Binding an acidic, tyrosine-rich site on a Bacteroides lipocalin-like protein

A surface crowded with carboxylates and aromatic rings poses a problem of compensation: a partner that displaces water from those groups must offer something in return. The target here, a lipocalin-like domain-containing protein from Bacteroides, presents such a surface, with glutamates, aspartates and tyrosines spread across its strands and an acidic loop alongside. All structures below are modeled, and every effect on binding is a prediction drawn from them, not a measurement.

Target sequence: MKTIWKATVCIVAVLLSFSIYSCGDDDDDAVGSRDLLLGTWNGVYYLSQEWEDGEKVSDSKEDFVNGTNRYSIEFKEDGTYVEKDVYNSSGSTNYYHGTWSYSGNKLTLIDTEEDNYTEVWIVTTMTENELVYELREKEKEDGTTYEYYEQHAFTR

Starting sequence of the 88-residue minibinder: MEELESESIPLSVSIYSKNGKLLREASGIAIIPLNPDEIIIVVPYRGGRRLRVRYYLETDAQEFFSPNGRKVLVKKIDENTFHVYLRR

Computed backbone of the complex, before any changes:
Amino acid sequence: MKTIWKATVCIVAVLLSFSIYSCGDDDDDAVGSRDLLLGTWNGVYYLSQEWEDGEKVSDSKEDFVNGTNRYSIEFKEDGTYVEKDVYNSSGSTNYYHGTWSYSGNKLTLIDTEEDNYTEVWIVTTMTENELVYELREKEKEDGTTYEYYEQHAFTR
Amino acid sequence: MEELESESIPLSVSIYSKNGKLLREASGIAIIPLNPDEIIIVVPYRGGRRLRVRYYLETDAQEFFSPNGRKVLVKKIDENTFHVYLRR
């Protein structure tokens, strides 16, 4: 009964990081579509690179196919997601939940269990069987410039 | 590039939300460079992601960075035990 406006405001706030809501139909050059994202994607790899003042200080890759750990994400039609981490070395499994939206080439993930922590990923590949998205961040802290690059690759 | 010799030791790391809720316990490593003023803490925490934090031994840890630009607060509990608070 109450709080319908709260949900509407949250949706509008997420859309404000977006250029105008334009139904470009099927003729835009967006990568993939919302419907193609639906379902479970199995992680193939995750990689990240980090720089401090332009000098690379980290370059790492996690292999989910040949390594010991597994990762997946499920995008549900109701706009929720579930991430699953399987740590075979410890025998533990962790789940993370949130909401997602997709427009153009931008995948927005909001972790509703972690104070709505929000990430905007750029989808570079989306087919029926392949999904790749990446994230770049740049931050300046106490005179040091930090740069980050991350990429997730999935298959199904 | 010639790498400086370094040691690594295993760490116990507890990862907390910004509100202090324990999210999970993890195993990490500390990379100890030849310069004893700092260590580098590396802990996997989510989906292949790793926290990589430069921790200065003479102060409370207040390094705020992560693979995705997320701010973190790191506290040393003992020689091999750290708490990480996700600040954003």

Every swap is made in the binder, and each variant is compared with the baseline, the best design up to that point.

The first variant has glutamate in place of Asp37 and serine in place of Pro67. Predicted affinity increases, and it becomes the baseline. Position 37 makes no lasting contact. Proline only grazes the target's Glu50, whereas Ser67 hydrogen-bonds to it through the backbone, plausibly using the amide hydrogen that proline lacks. The binder's Arg52 also pairs with that glutamate.

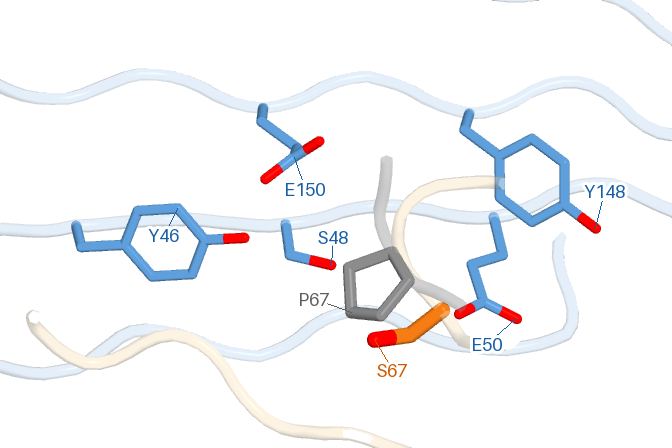
Serine in place of Pro67 near the target's Glu50 and Tyr148, with the old side chain gray, the new one orange and target residues blue. In every panel, a dashed line is a polar contact in that particular model; the text follows the consensus of the predictions, so the two can differ.

With alanine in place of Gly47 and lysine in place of Arg50, predicted affinity holds steady, so the baseline stays. Ala47 retains the backbone hydrogen bond to the target's Asp85 and adds packing against its Tyr71, while Lys50 gives up a salt bridge to its Glu62. Gain and loss may cancel.

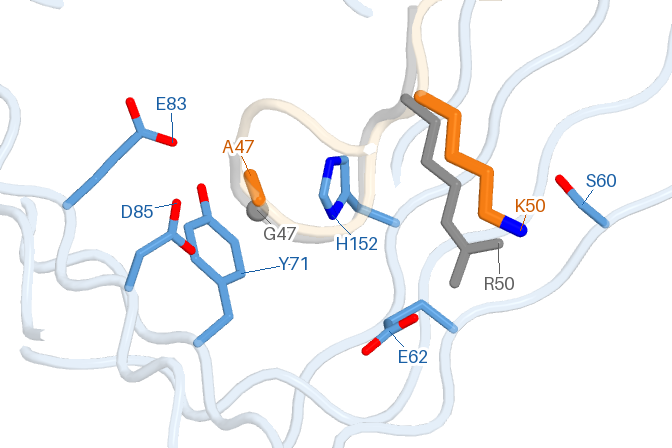
Alanine in place of Gly47 and lysine in place of Arg50, with the target's Glu62, Tyr71 and Asp85.

Alanine in place of Ser6 and glutamate in place of Lys18 have a neutral predicted effect and are not kept. Position 6 does not engage the target. Lys18 only rests against the target's Asp115, which may be why reversing its charge costs so little.

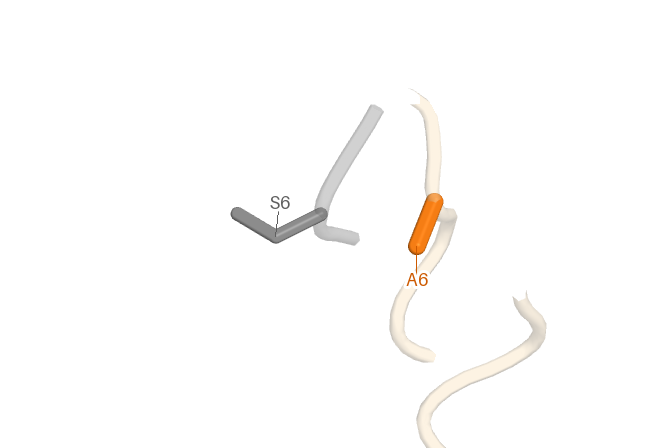
Alanine in place of Ser6, with no target residue close enough to draw.

Glutamate in place of Ser17, with valine in place of Arg24, sharply lowers predicted affinity, and no reliable complex emerges. Valine cannot reproduce arginine's hydrogen bonds to the target's Tyr87 and Tyr96, and Glu17 would bring negative charge toward its Asp115. Either could be responsible.

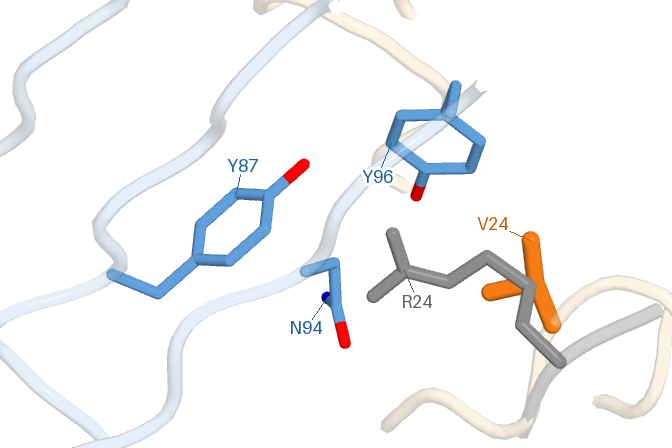
Valine in place of Arg24, laid onto the earlier pose beside the target's Tyr87, Asn94 and Tyr96.

A variant with histidine in place of Arg24 and lysine in place of Arg49 matches the baseline in silico without replacing it. His24 still lies against the target's Tyr87 and hydrogen-bonds to its Asn94 and Tyr96, suggesting that a flat, polar group suffices. Lys49 keeps the salt bridge to the target's Glu150 but loses that to Glu119.

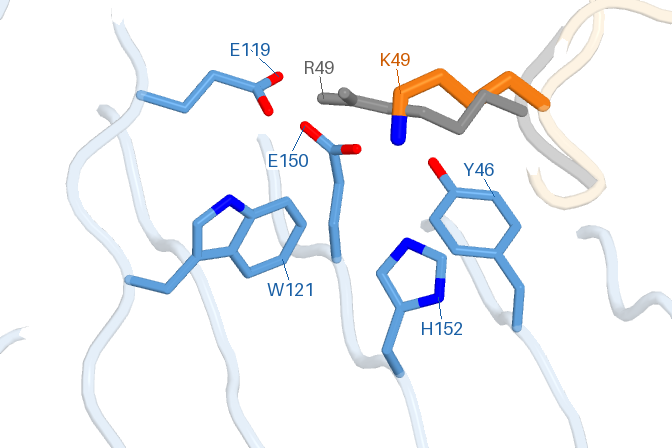
Lysine in place of Arg49, with the target's Tyr46, Glu119 and Glu150.

The next variant combines lysine in place of Met1, leucine in place of Arg49, alanine in place of Gly69 and tyrosine in place of Arg88. The predicted effect is strongly negative, with no dependable binding pose. Leu49 would put hydrocarbon beside the carboxylates that arginine paired with, and Ala69 might crowd the target's Tyr148, but the causes cannot be separated.

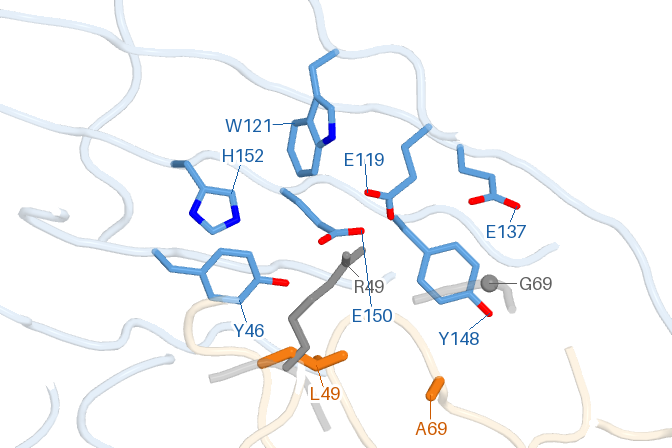
Leucine in place of Arg49 and alanine in place of Gly69, with the target's Glu119, Tyr148 and Glu150.

Leucine in place of both Arg46 and Arg88 underperforms by a wide margin in silico, again leaving the pose uncertain. Arg88 has little contact to lose. Arg46, however, pairs with the target's Glu83 and Asp111, hydrogen-bonds to its Tyr81 and lies against its Tyr96, so removing that charge is the likelier cause.

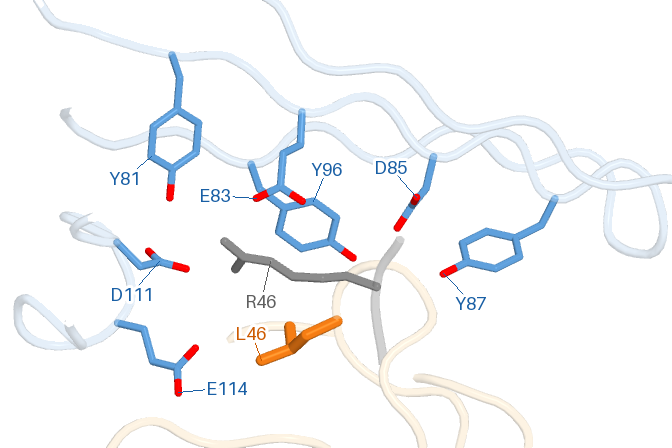
Leucine in place of Arg46, laid onto the earlier pose among the target's Glu83, Tyr96 and Asp111.

With lysine in place of Arg46 and glutamine in place of Arg49, predicted affinity increases, and both swaps carry forward. Lysine preserves the pairing with the target's Glu83 and Asp111. Glutamine still packs against its Tyr46 but forms no salt bridges, so charge appears dispensable at position 49. New backbone hydrogen bonds, from the binder's Lys18 to the target's Asp115 and from its Tyr45 to the target's Tyr87, may explain the gain.

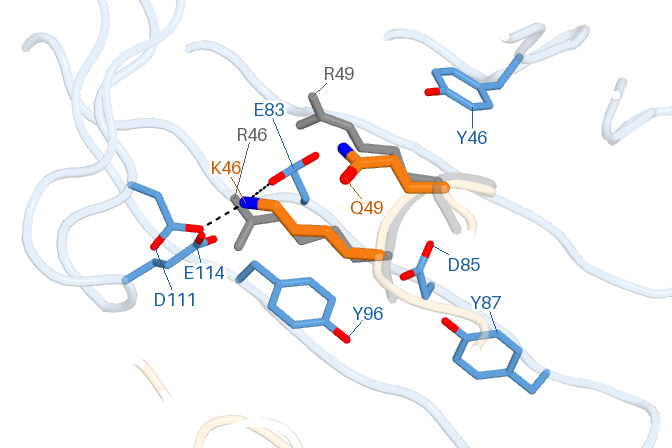
Lysine in place of Arg46 and glutamine in place of Arg49, with the target's Tyr46, Glu83 and Asp111.

Asparagine in place of Ser17 and leucine in place of Ile41 have a positive predicted effect and join the baseline. Position 41 stays off the interface. Where serine hydrogen-bonded to the target's Asp115, asparagine reaches the backbone of its Glu113. The binder shifts, its Lys21 pairing with Glu113 and its Leu23 backbone bonding to the target's Tyr96, apparently securing this edge of the site.

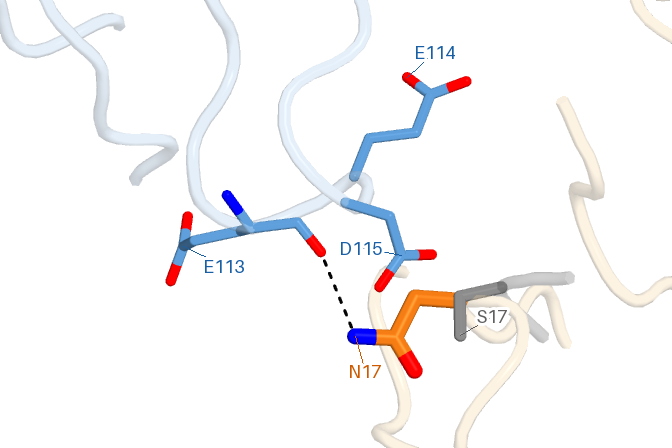
Asparagine in place of Ser17, beside the target's Glu113, Glu114 and Asp115.

Predicted affinity decreases steeply with proline in place of Glu7 and glutamate in place of Arg52. The binder's Arg52 pairs with the target's Glu52 and lies against its Val57; the replacement does neither, probably being repelled. Proline may also distort its strand, and the shifted binder loses its hold on the target's Glu113.

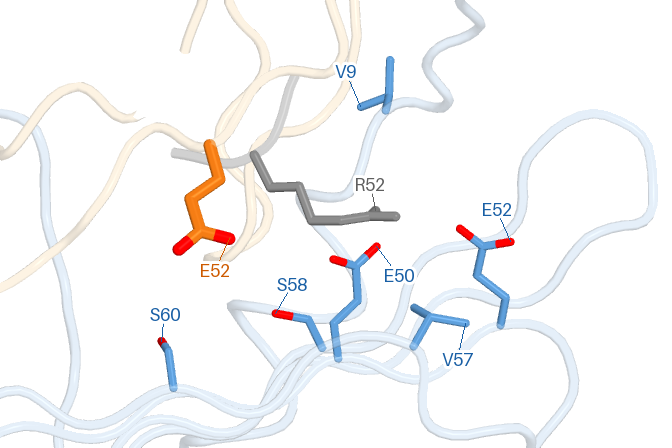
Glutamate in place of Arg52, with the target's Glu50, Glu52 and Val57.

Another variant has methionine in place of Lys21, serine in place of Tyr45, threonine in place of Lys46 and tyrosine in place of Arg54. It underperforms severely in silico and finds no convincing pose. The swaps remove the partners of the target's Glu113, Glu83, Asp111 and Glu52, plus a ring that rested on its Glu114. No single loss can be blamed.

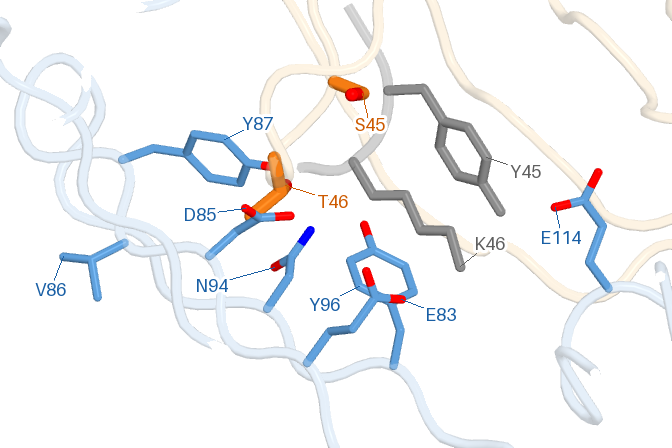
Threonine in place of Lys46 and serine in place of Tyr45, laid onto the earlier pose near the target's Glu83, Tyr87 and Glu114.

Histidine in place of Lys46, valine in place of Arg50, asparagine in place of Arg70 and phenylalanine in place of Leu86 together cause a large decrease in predicted affinity. No trustworthy complex forms. Histidine is shorter than lysine and mostly neutral, so it probably serves the target's Glu83 and Asp111 poorly, while its Glu62 and Glu114 also lose their cations.

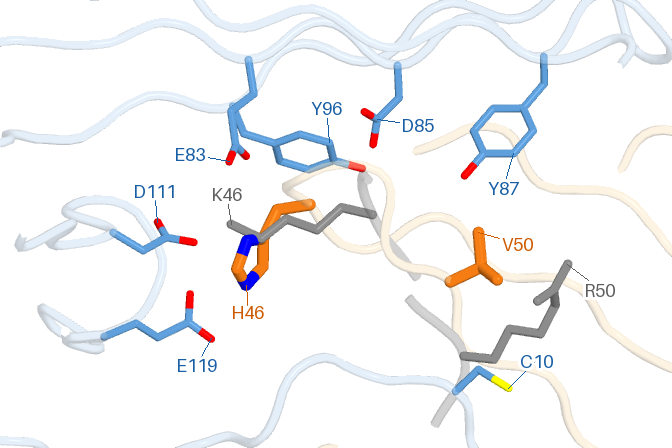
Histidine in place of Lys46 and valine in place of Arg50, with the target's Glu83, Tyr96 and Asp111.

For glutamate in place of Met1 and serine in place of Leu86, the predicted effect is strongly negative. Position 1 has no stable contact. Leucine packs against the target's Glu114, which serine scarcely reaches, and the binder moves, losing hydrogen bonds to the neighboring Glu113 and Asp115. Leucine may help seat this acidic loop.

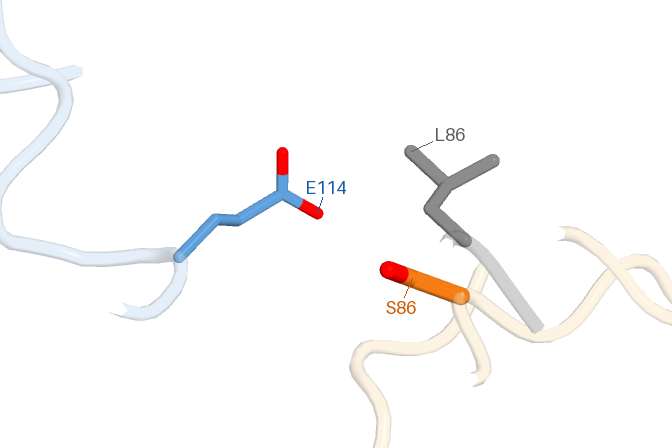
Serine in place of Leu86, next to the target's Glu114.

Glutamate in place of Leu34 and valine in place of Phe65 leave predicted affinity essentially unchanged and are set aside. Position 34 is out of contact. Phenylalanine spans the target's Glu139, Glu141, Tyr146 and Tyr148, whereas valine meets only Glu141, so the ring's broader packing seems to contribute little.

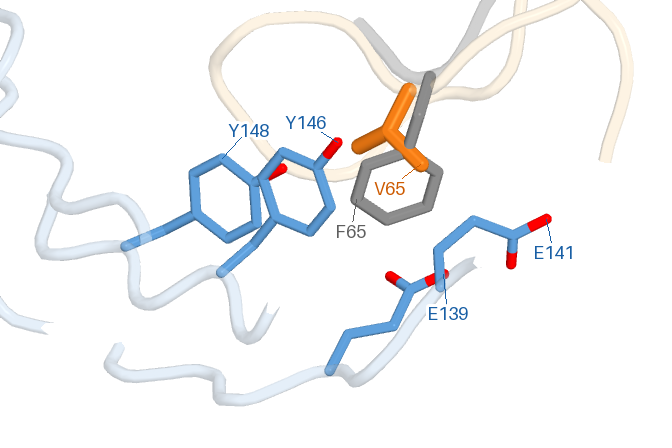
Valine in place of Phe65, with the target's Glu139, Glu141, Tyr146 and Tyr148.

With aspartate in place of Thr59 and isoleucine in place of Leu86, the binder underperforms in silico. Position 59 has no steady partner, and isoleucine still packs on the target's Glu114, although the pose shifts. The contacts offer no clear explanation; altered branching or added negative charge might matter.

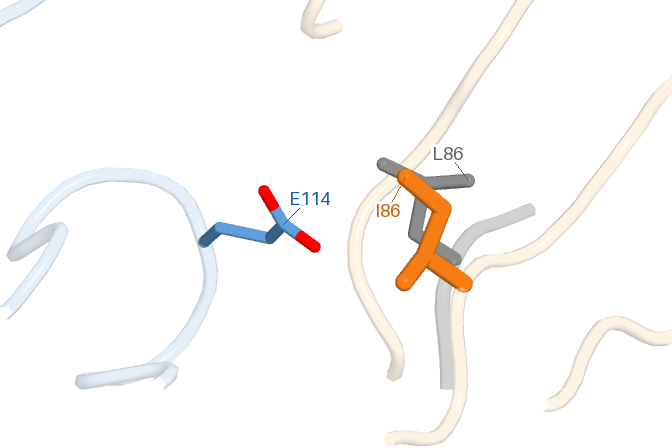
Isoleucine in place of Leu86, next to the target's Glu114.

Tryptophan in place of both Ile29 and Gln49 greatly decreases predicted affinity. Trp29 finds new packing on the target's Tyr87, Ser90 and Ser92, but Trp49 abandons its Tyr46, and the bonds to its Glu113 and Tyr96 made by the binder's Lys21 and Leu23 disappear. The bulky rings seem to displace the binder.

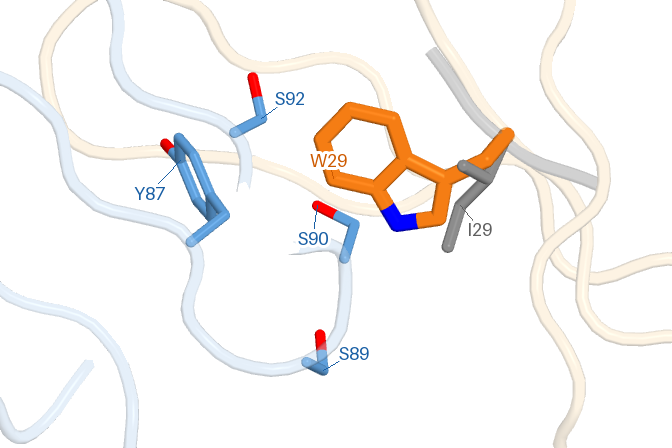
Tryptophan in place of Ile29 near the target's Tyr87, Ser90 and Ser92, with the old binder laid onto the new pose.

A further variant carries aspartate in place of Glu2, phenylalanine in place of Glu5, tryptophan in place of Leu34 and valine in place of Gly47. Its predicted effect is heavily negative. Of the new residues, only Val47 engages the target, keeping the backbone bond to Asp85 and packing among Phe64, Tyr71 and Tyr87. Yet the binder shifts and loses bonds to the acidic loop. Since alanine was tolerated, valine may exceed the available room.

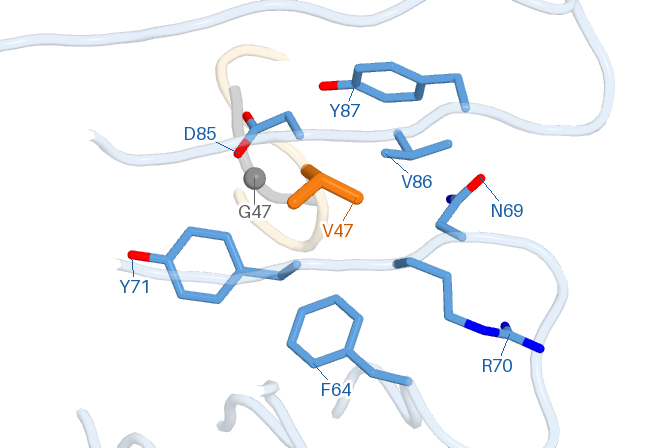
Valine in place of Gly47 among the target's Phe64, Tyr71, Asp85 and Tyr87, with the old binder laid onto the new pose.

With isoleucine in place of Glu7, tryptophan in place of Tyr45, arginine in place of Phe65 and lysine in place of Asn68, the binder outperforms the baseline in silico, and all four swaps are kept. Arg65 forms salt bridges with the target's Glu139 and Glu141 while still lying against its Tyr146. Lys68, replacing a weakly engaged asparagine, pairs with the target's Glu119 and Glu150. Trp45 packs on the target's Tyr96, and Ile7 makes no stable contact. The new ion pairs plausibly outweigh hydrogen bonds lost at the acidic loop, though no swap is tested alone.

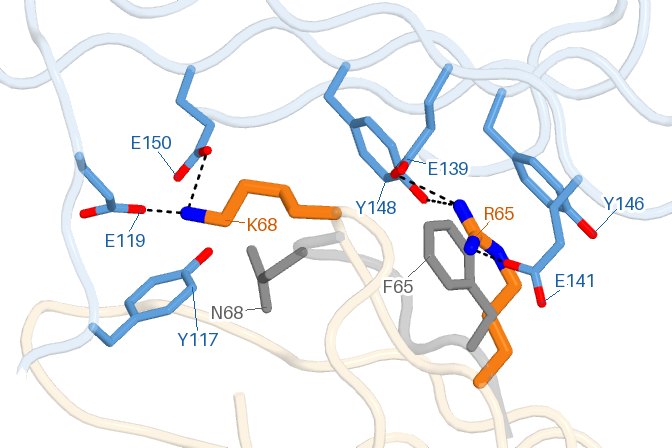
Lysine in place of Asn68 and arginine in place of Phe65, with the target's Glu119, Glu139, Glu141 and Glu150.

This variant is the best overall, with a confidently modeled interface and far higher predicted affinity than the starting design.

Final sequence: MEELESISIPLSVSIYNKNGKLLREASGIAIIPLNPEEIILVVPWKGGQRLRVRYYLETDAQEFRSSKGRKVLVKKIDENTFHVYLRR

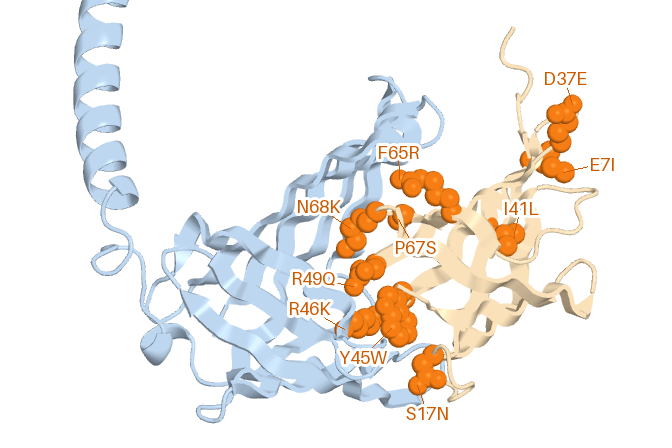
The whole final complex, with the target pale blue, the binder pale orange and side chains that differ from the start as orange spheres.

The predictions favor long, positively charged side chains matched to the target's carboxylates. Binder position 46 appears central, needing lysine or arginine against the target's Glu83 and Asp111. Arg65 and Lys68 serve the glutamates around the target's Tyr148, while Lys21, Arg50, Arg54, Arg70 and Lys71 extend the pairing across the site.

Among the target's tyrosines, the models favor a flat, polar group at binder position 24, an aromatic ring at 45, glycine or alanine at 47 and a flexible polar chain at 49. They also favor serine at 67, with its hydrogen bond to the target's Glu50, and leucine at 86, against its Glu114. The changes to avoid, all judged from combined swaps, are neutralizing position 46, placing acids at 17 or 52, and adding hydrophobic bulk at 47 or 49, since extra packing can come at the cost of the modeled polar network.